# Fitting a minibinder to a sorting domain's strands and loops

The surface this binder covers is a patch of beta strands edged by loops, with hydrophobic side chains lying among polar and charged ones. It belongs to a secretion system C-terminal sorting domain-containing protein from the Bacteroidota/Chlorobiota group.

Target sequence: MILTAATEIKKNIKPGFCLEQNDPNPFKKRTIIKINLPHRTRMTVIITNTYGKVIDKMIENTKDAGTYELEFIAEELPFGTYFCHVVADSFCESKEMELTK

Starting minibinder, 80 residues: SFRRKLEEAKKKVLKLFAKFRLSEAGDVIMEAVSSFSEKQKEELYNALKEALEEEAKRDGDKKETYEFLIEMVRNVIFAQ

A model of the two together, with the target as the first chain:
Amino acid sequence: MILTAATEIKKNIKPGFCLEQNDPNPFKKRTIIKINLPHRTRMTVIITNTYGKVIDKMIENTKDAGTYELEFIAEELPFGTYFCHVVADSFCESKEMELTK
Amino acid sequence: SFRRKLEEAKKKVLKLFAKFRLSEAGDVIMEAVSSFSEKQKEELYNALKEALEEEAKRDGDKKETYEFLIEMVRNVIFAQ
């Protein structure tokens, strides 16, 4: 079972879109993905394996400006490489995440 | 010239998508459409959408990933 949680933090609005490297990385079970939205927009965040199969759709809706901390919990997933992909407005980026023992 | 620019952008973008180099793919799209009319933007969008939909048909396990990429392409071409 894959569990995700999103925490909205509006007080720290930064001037540009940003997808931060997950922390911790490598991770053993839980990791935090941070994303900044400089203005209200539709945001889509997905996690895929190296094959390109979607493991989780963490966000798929309109979000206000702010910094978001998404907790990715990797229960019963094979160890290895995963990707976090973000699209919001014209911003698009991917970050590689390593799941280890 | 338009047809050549469209085909070059399409090839580059699909190559970058295969490697999940999304920011670079976005840059290629933005550069290409900087001189495109609205009709020409629609043509690039439809060309990329059709290519991604064909890939989704061949590899159903990746269908959601291709839908995400189509959303990205739409956003980058038209979010101005």
């Amino acid at each position: 079972m894959i569990l995700t949680a999103a925490t909205e933090i509006k007080k720290n609005i930064k001037p540009g879109f940003c997808l931060e490297q997950n922390d911790p990385n490598p991770f053993k079970k839980r990791t935090i993905i941070k994303i900044n939205l400089p203005h209200r927009t539709r945001m889509t965040v997905i996690i895929t394996n190296t094959y390109g199969k979607v493991i989780d759709k963490m966000i798929e809706n309109t979000k206000d400006a702010g910094t978001y901390e998404l907790e990715f919990i990797a229960e019963e997933l094979p160890f290895g490489t995963y990707f976090c992909h973000v699209v919001a407005d014209s911003f698009c980026e991917s970050k590689e995440m390593e799941l280890t023992k | 010239s338009f047809r050549r620019k469209l085909e070059e952008a399409k090839k580059k973008v699909l190559k970058l998508f295969a490697k999940f180099r999304l920011s670079e793919a976005g840059d290629v799209i933005m550069e290409a459409v900087s001189s495109f009319s609205e009709k020409q933007k629609e043509e690039l969008y439809n060309a990329l959408k059709e290519a991604l939909e064909e890939e989704a048909k061949r590899d159903g396990d990746k269908k959601e990933t291709y839908e995400f990429l189509i959303e990205m392409v739409r956003n980058v071409i038209f979010a101005q």

Nothing here is measured in an experiment: all structures and binding effects are computed predictions.

At the start, the binder's helix 4 lies against the strands, with F68 touching target T44, I46, H85, V86 and V87. Helix 2 and the binder's loops add contacts around it. Each step mutates the parent, meaning the best design so far, and only an improvement replaces it.

## Helix 4 against the strands

Q: Would you expect E71→D to destabilise the complex?

A: Yes, the complex is predicted to be less stable. Binder E71 forms a salt bridge with target R42 and a hydrogen bond with target T44. Aspartate loses both, and binder N75 loses its hydrogen bond to the target's D89 backbone. The charge is unchanged but the side chain is a carbon shorter, so reach probably matters.

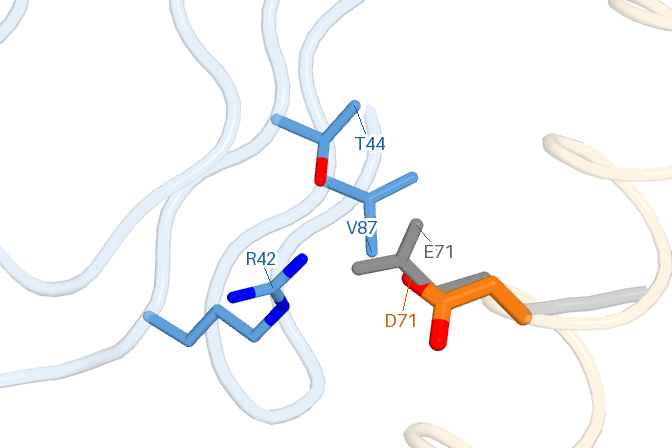
E71→D, with the old side chain in gray, the new one in orange, and target R42, T44 and V87 in blue. These views use one predicted model apiece and draw its polar contacts as dashes; the text follows the consensus of the predictions, so the two can differ.

Q: Can M72→V be regarded as beneficial for engaging the target?

A: Yes, the predicted benefit is large, and this becomes the parent. Both side chains rest against target V87 and C92, so the contacts alone don't explain the gain. Compact valine may fit this hydrophobic spot with less flexibility to give up than methionine.

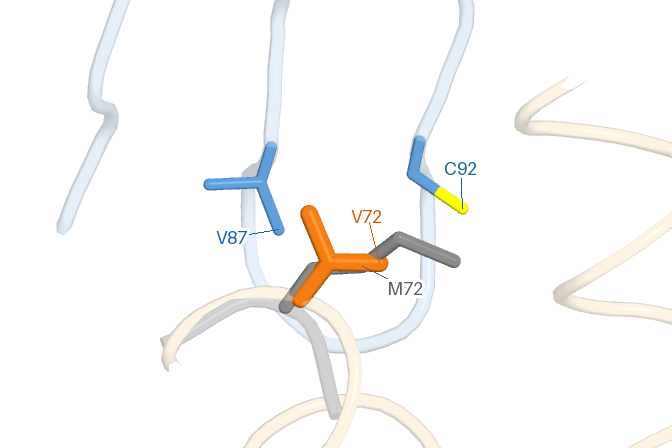
M72→V beside target V87 and C92.

## Helix 2 and the binder's loops

Q: Would L22→V, E64→A and A79→P together make binding worse or better?

A: Far worse, by prediction. Binder V22 keeps leucine's contact with target C92 but not E93. A64 still touches target V54 but cannot form the salt bridge with target K57, and P79 only grazes target D89 and S90, where alanine sat snugly. A new hydrogen bond from binder S23 to target E93 doesn't compensate. Any of these mutations could be responsible.

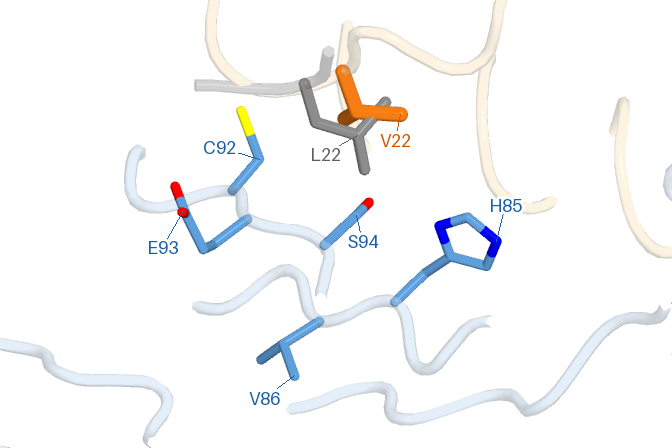
L22→V with target H85, C92 and E93.

Q: How does binding shift, if at all, with F20→H, L22→T and S23→L?

A: Predicted binding shifts sharply downward. In its binder loop, H20 keeps target F83 but loses G52 and H85. On helix 2, T22 adds a hydrogen bond to target S94, and L23 leans on target E93. Making two hydrophobic side chains polar may cost more than these additions return, though the effects aren't separated.

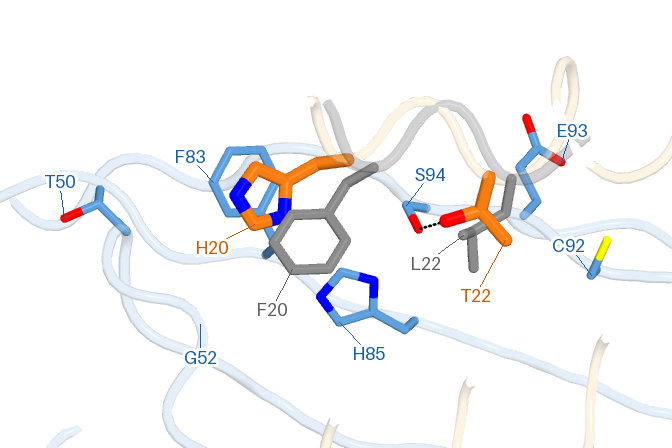
L22→T and F20→H among target G52, F83, H85, C92, E93 and S94.

Q: Would you expect K62→L to destabilise the complex?

A: No, predicted stability stays about the same. The binder's loop lysine touches target Y51 and hydrogen-bonds to its backbone. Leucine lies against target G52 and K53 instead, and binder T65 settles against target G52. The trade looks even, and the parent keeps K62.

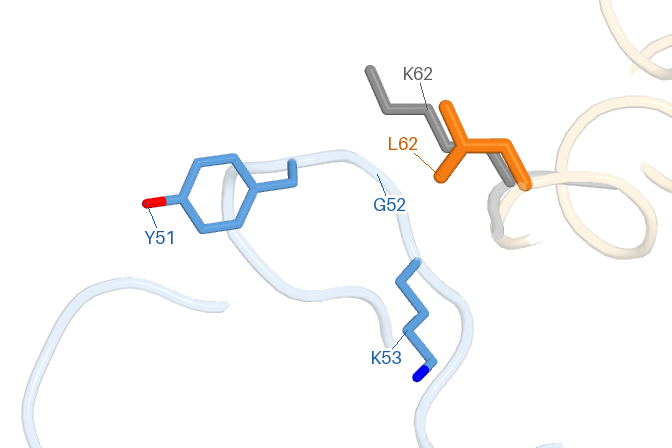
K62→L beside target Y51, G52 and K53.

Q: Can F20→H, M30→R and V73→A be regarded as beneficial together?

A: Yes, they are predicted to help, and all three enter the parent. This time binder H20 holds both target F83 and H85, exchanging the G52 contact for a hydrogen bond to the target's T50 backbone. From helix 2, R30 bonds to the target's S90 backbone, where methionine had no lasting contact. Binder position 73 stays off the target, while V76 and A79 loosen their hold. The new hydrogen bonds plausibly help, but no mutation can take sole credit.

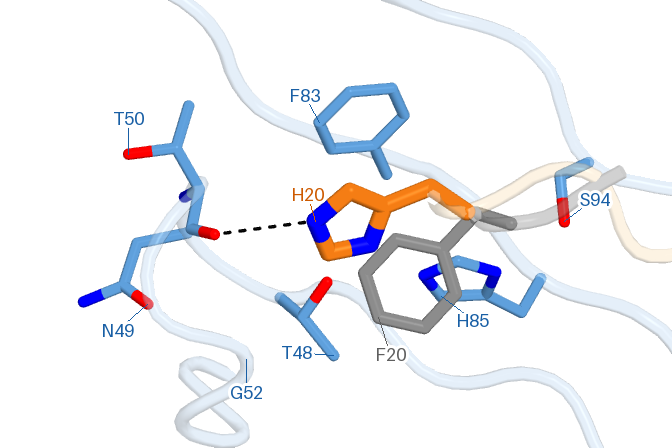
F20→H near target T50, G52, F83 and H85.

Q: In this new parent, would K62→L make binding worse or better?

A: Neither, as modelled. Leucine again gives up target Y51 for G52 and K53, suggesting that this target loop accepts either arrangement.

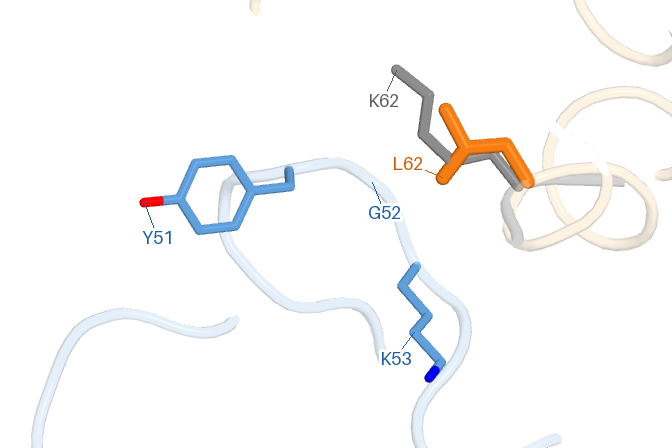
K62→L at the target loop holding Y51, G52 and K53.

## Surface charges and the rim

Q: How does binding shift, if at all, with S23→E?

A: It shows no real predicted shift. Like serine, binder E23 touches target E93, now bringing negative charges close together. Water at the interface's edge may soften the repulsion.

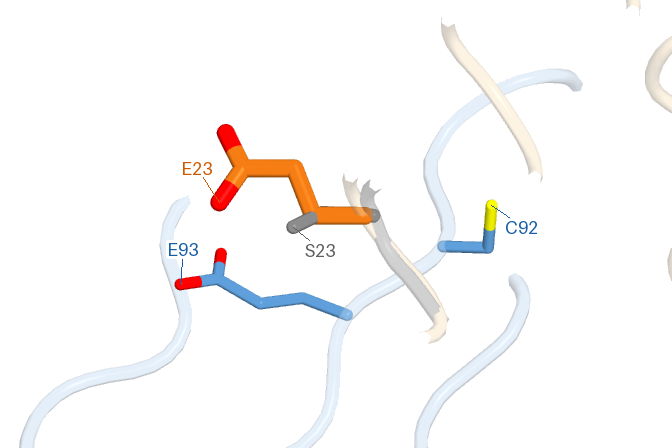
S23→E beside target C92 and E93.

Q: Would you expect K12→E to destabilise the complex?

A: No, computed stability is about unchanged. Neither residue, on the binder's helix 1, has a lasting target contact, which probably explains why reversing the charge matters so little.

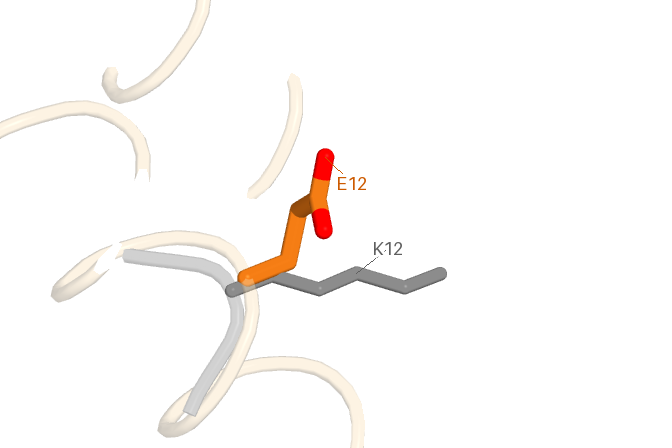
K12→E, with no target residue near enough to draw.

Q: Can S23→E, E31→S and K62→L be counted as beneficial?

A: No, they are predicted to be inconsequential. Binder E23 again sits by target E93, and L62 trades target Y51 for G52 and K53. Position 31 on helix 2 stays off the target either way. Mutations that are neutral separately remain so in this combination.

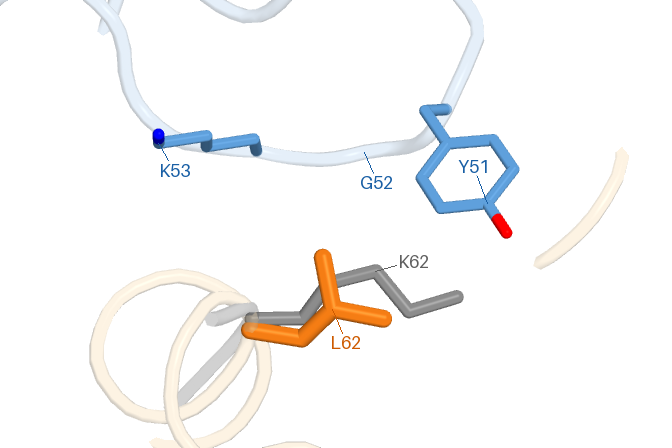
K62→L with target Y51, G52 and K53.

Q: Would K12→E, S23→E and D27→N make binding worse or better?

A: Neither, according to the prediction. Binder positions 12 and 27 have no steady partner on the target before or after, leaving only the already tolerated approach of E23 to target E93. The parent stays.

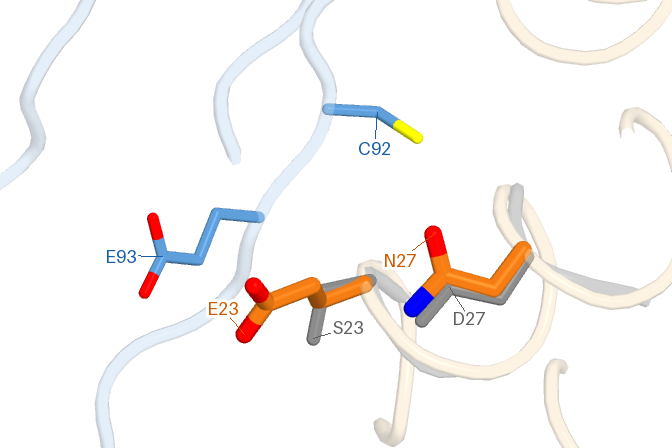
S23→E and D27→N with target C92 and E93.

## The central strands and their flanking loops

Q: How does binding shift, if at all, with H20→F, K62→E and F68→K?

A: Predicted binding drops steeply. The variant cannot be placed reliably on the target, so its contacts are unknown. Binder F20 is compatible with earlier parents, and position 62 tolerates at least leucine. Suspicion therefore falls on F68→K, which would put a charge where a ring covers target I46, V87 and their neighbours, but that remains an inference.

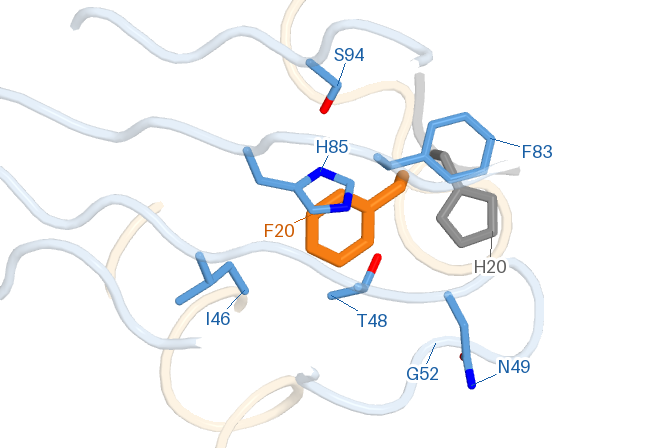
H20→F, with the variant laid onto the parent's pose, near target G52, F83 and H85.

Q: Would you expect S23→E, E42→Q and K62→L to destabilise the complex?

A: No, it is predicted to be about as stable. Binder position 42, on helix 3, doesn't engage the target with either side chain. E23 and L62 repeat their familiar contacts with target E93 and with target G52 and K53, respectively.

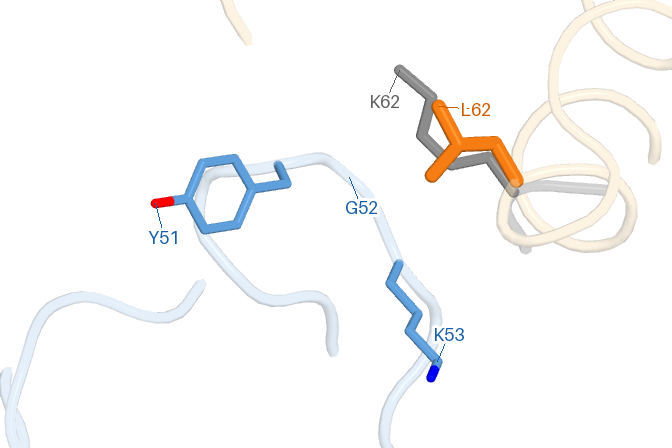
K62→L next to target Y51, G52 and K53.

Q: Can L22→I, E71→D and V72→S be regarded as beneficial?

A: No, they are predicted to be highly detrimental. Binder I22 keeps target C92 and swaps E93 for H85. D71 again loses the bonds to target R42 and T44, while S72 keeps target V87 but loses C92. E71→D is unfavorable alone in an earlier parent, and a polar serine in valine's hydrophobic spot probably adds to the cost.

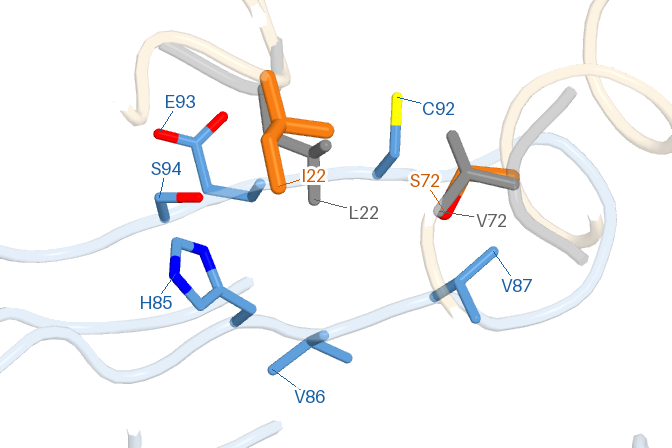
L22→I and V72→S with target H85, V87, C92 and E93.

Q: Would K62→L, E71→M and V76→A make binding worse or better?

A: Worse, as computed. Binder L62 makes its usual trade, and A76 loses only valine's faint contact with target S90 and C92. M71 still touches target V87 but forfeits the bonds to R42 and T44. That is the likeliest cause, suggesting that length without a carboxylate is not enough.

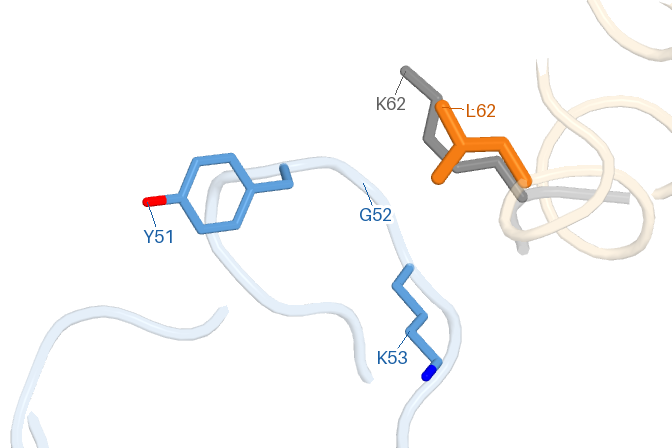
K62→L alongside target Y51, G52 and K53.

Q: How does binding shift, if at all, with R30→A, K62→E and E71→N?

A: It shifts downward in the prediction. Binder A30 cannot hydrogen-bond to the target's S90 backbone as arginine does, and E62 leaves target Y51 for G52. Short, neutral N71 loses the salt bridge and only brushes target T44 and V87. With several polar links gone at once, their shares are unclear.

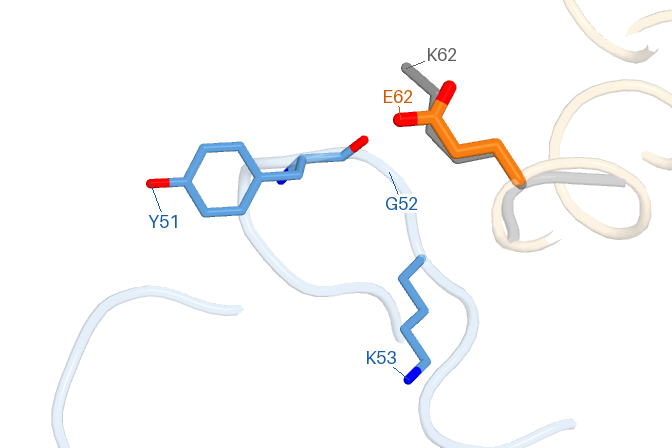
K62→E beside target Y51, G52 and K53.

Q: Would you expect G26→R, R30→V and N75→G to destabilise the complex?

A: Yes, it is predicted to be destabilised. Binder R26 gains a firmer contact with target C92, but V30 loses the bond to target S90. G75 gives up asparagine's contact with target V87 and its bond to the target's D89 backbone. Releasing this target loop probably hurts, and glycine may also loosen helix 4.

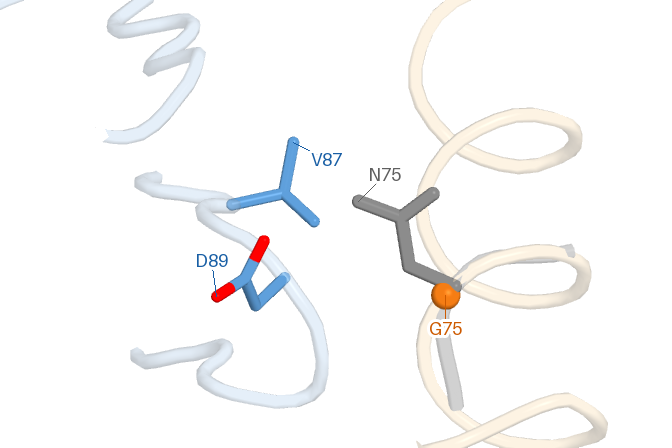
N75→G with target V87 and D89.

Q: Can H20→I, R30→L and E64→L be considered beneficial?

A: No, the predicted harm is large. Binder I20 keeps target H85 but loses F83 and the T50 hydrogen bond. L30 lets go of target S90, and L64 touches target V54 without bridging to K57. Added contacts from binder L22, V76 and A79 don't compensate, suggesting that hydrophobic bulk is a poor substitute for these polar links.

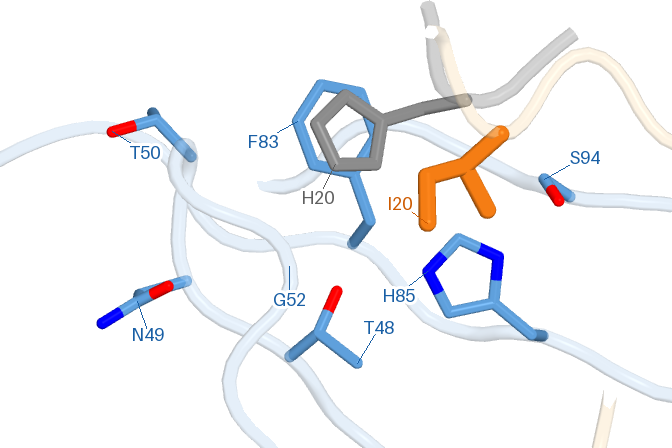
H20→I near target T50, F83 and H85.

Q: Would H20→L, F68→Y and E71→H make binding worse or better?

A: Far worse, by prediction. Binder L20 touches target G52 and H85 but loses T50 and F83. H71 keeps a hydrogen bond to target T44 but no salt bridge to R42. Y68 keeps most of the ring's contacts and adds hydrogen bonding to the backbone of the target's strands. Burying its hydroxyl may cost more than that repays, although the other mutations could also account for the drop.

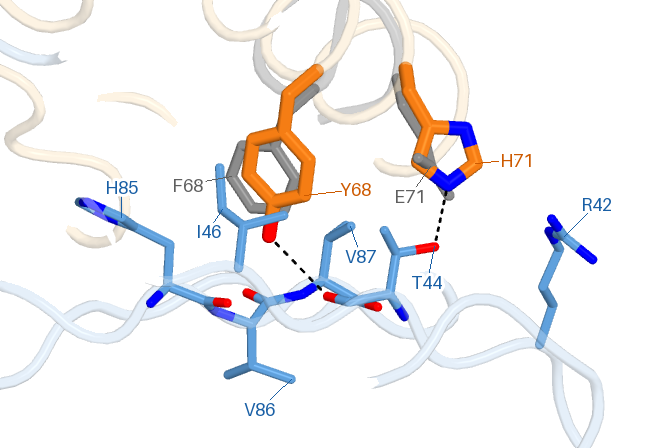
F68→Y and E71→H among target R42, T44, I46, H85 and V87.

## What this target wants

The best design comes from step 6 and carries F20→H, M30→R, M72→V and V73→A. It is predicted to bind far better than the start, with a confidently modelled interface.

Final sequence: SFRRKLEEAKKKVLKLFAKHRLSEAGDVIREAVSSFSEKQKEELYNALKEALEEEAKRDGDKKETYEFLIEVARNVIFAQ

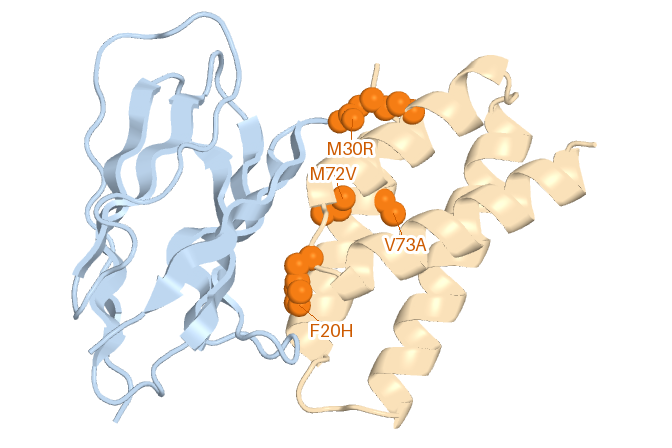
The final complex, with the target pale blue, the binder pale orange and side chains that differ from the start as orange spheres.

The predictions favor a hydrophobic centre on helix 4: phenylalanine at 68 over target I46, H85 and V87, and compact valine at 72 against target V87 and C92. Beside them, they favor glutamate at 71, with both the reach and the charge to pair with target R42. Binder positions 71 and 72 have the clearest evidence, because single mutations isolate them.

Around that centre, combined mutations point to keeping leucine at 22 against target C92 and E93, along with a ring of polar links. These run from binder H20, R30 and N75 to the target backbone at T50, S90 and D89, respectively, and from binder E64 to target K57. Binder positions 12, 27, 31 and 42 tolerate the substitutions tried, and S23→E and K62→L appear neutral.

The predictions argue against shortening or neutralising binder E71 and, less directly, against putting charged or polar side chains at 68 and 72 or trading that ring of polar links for hydrophobic residues.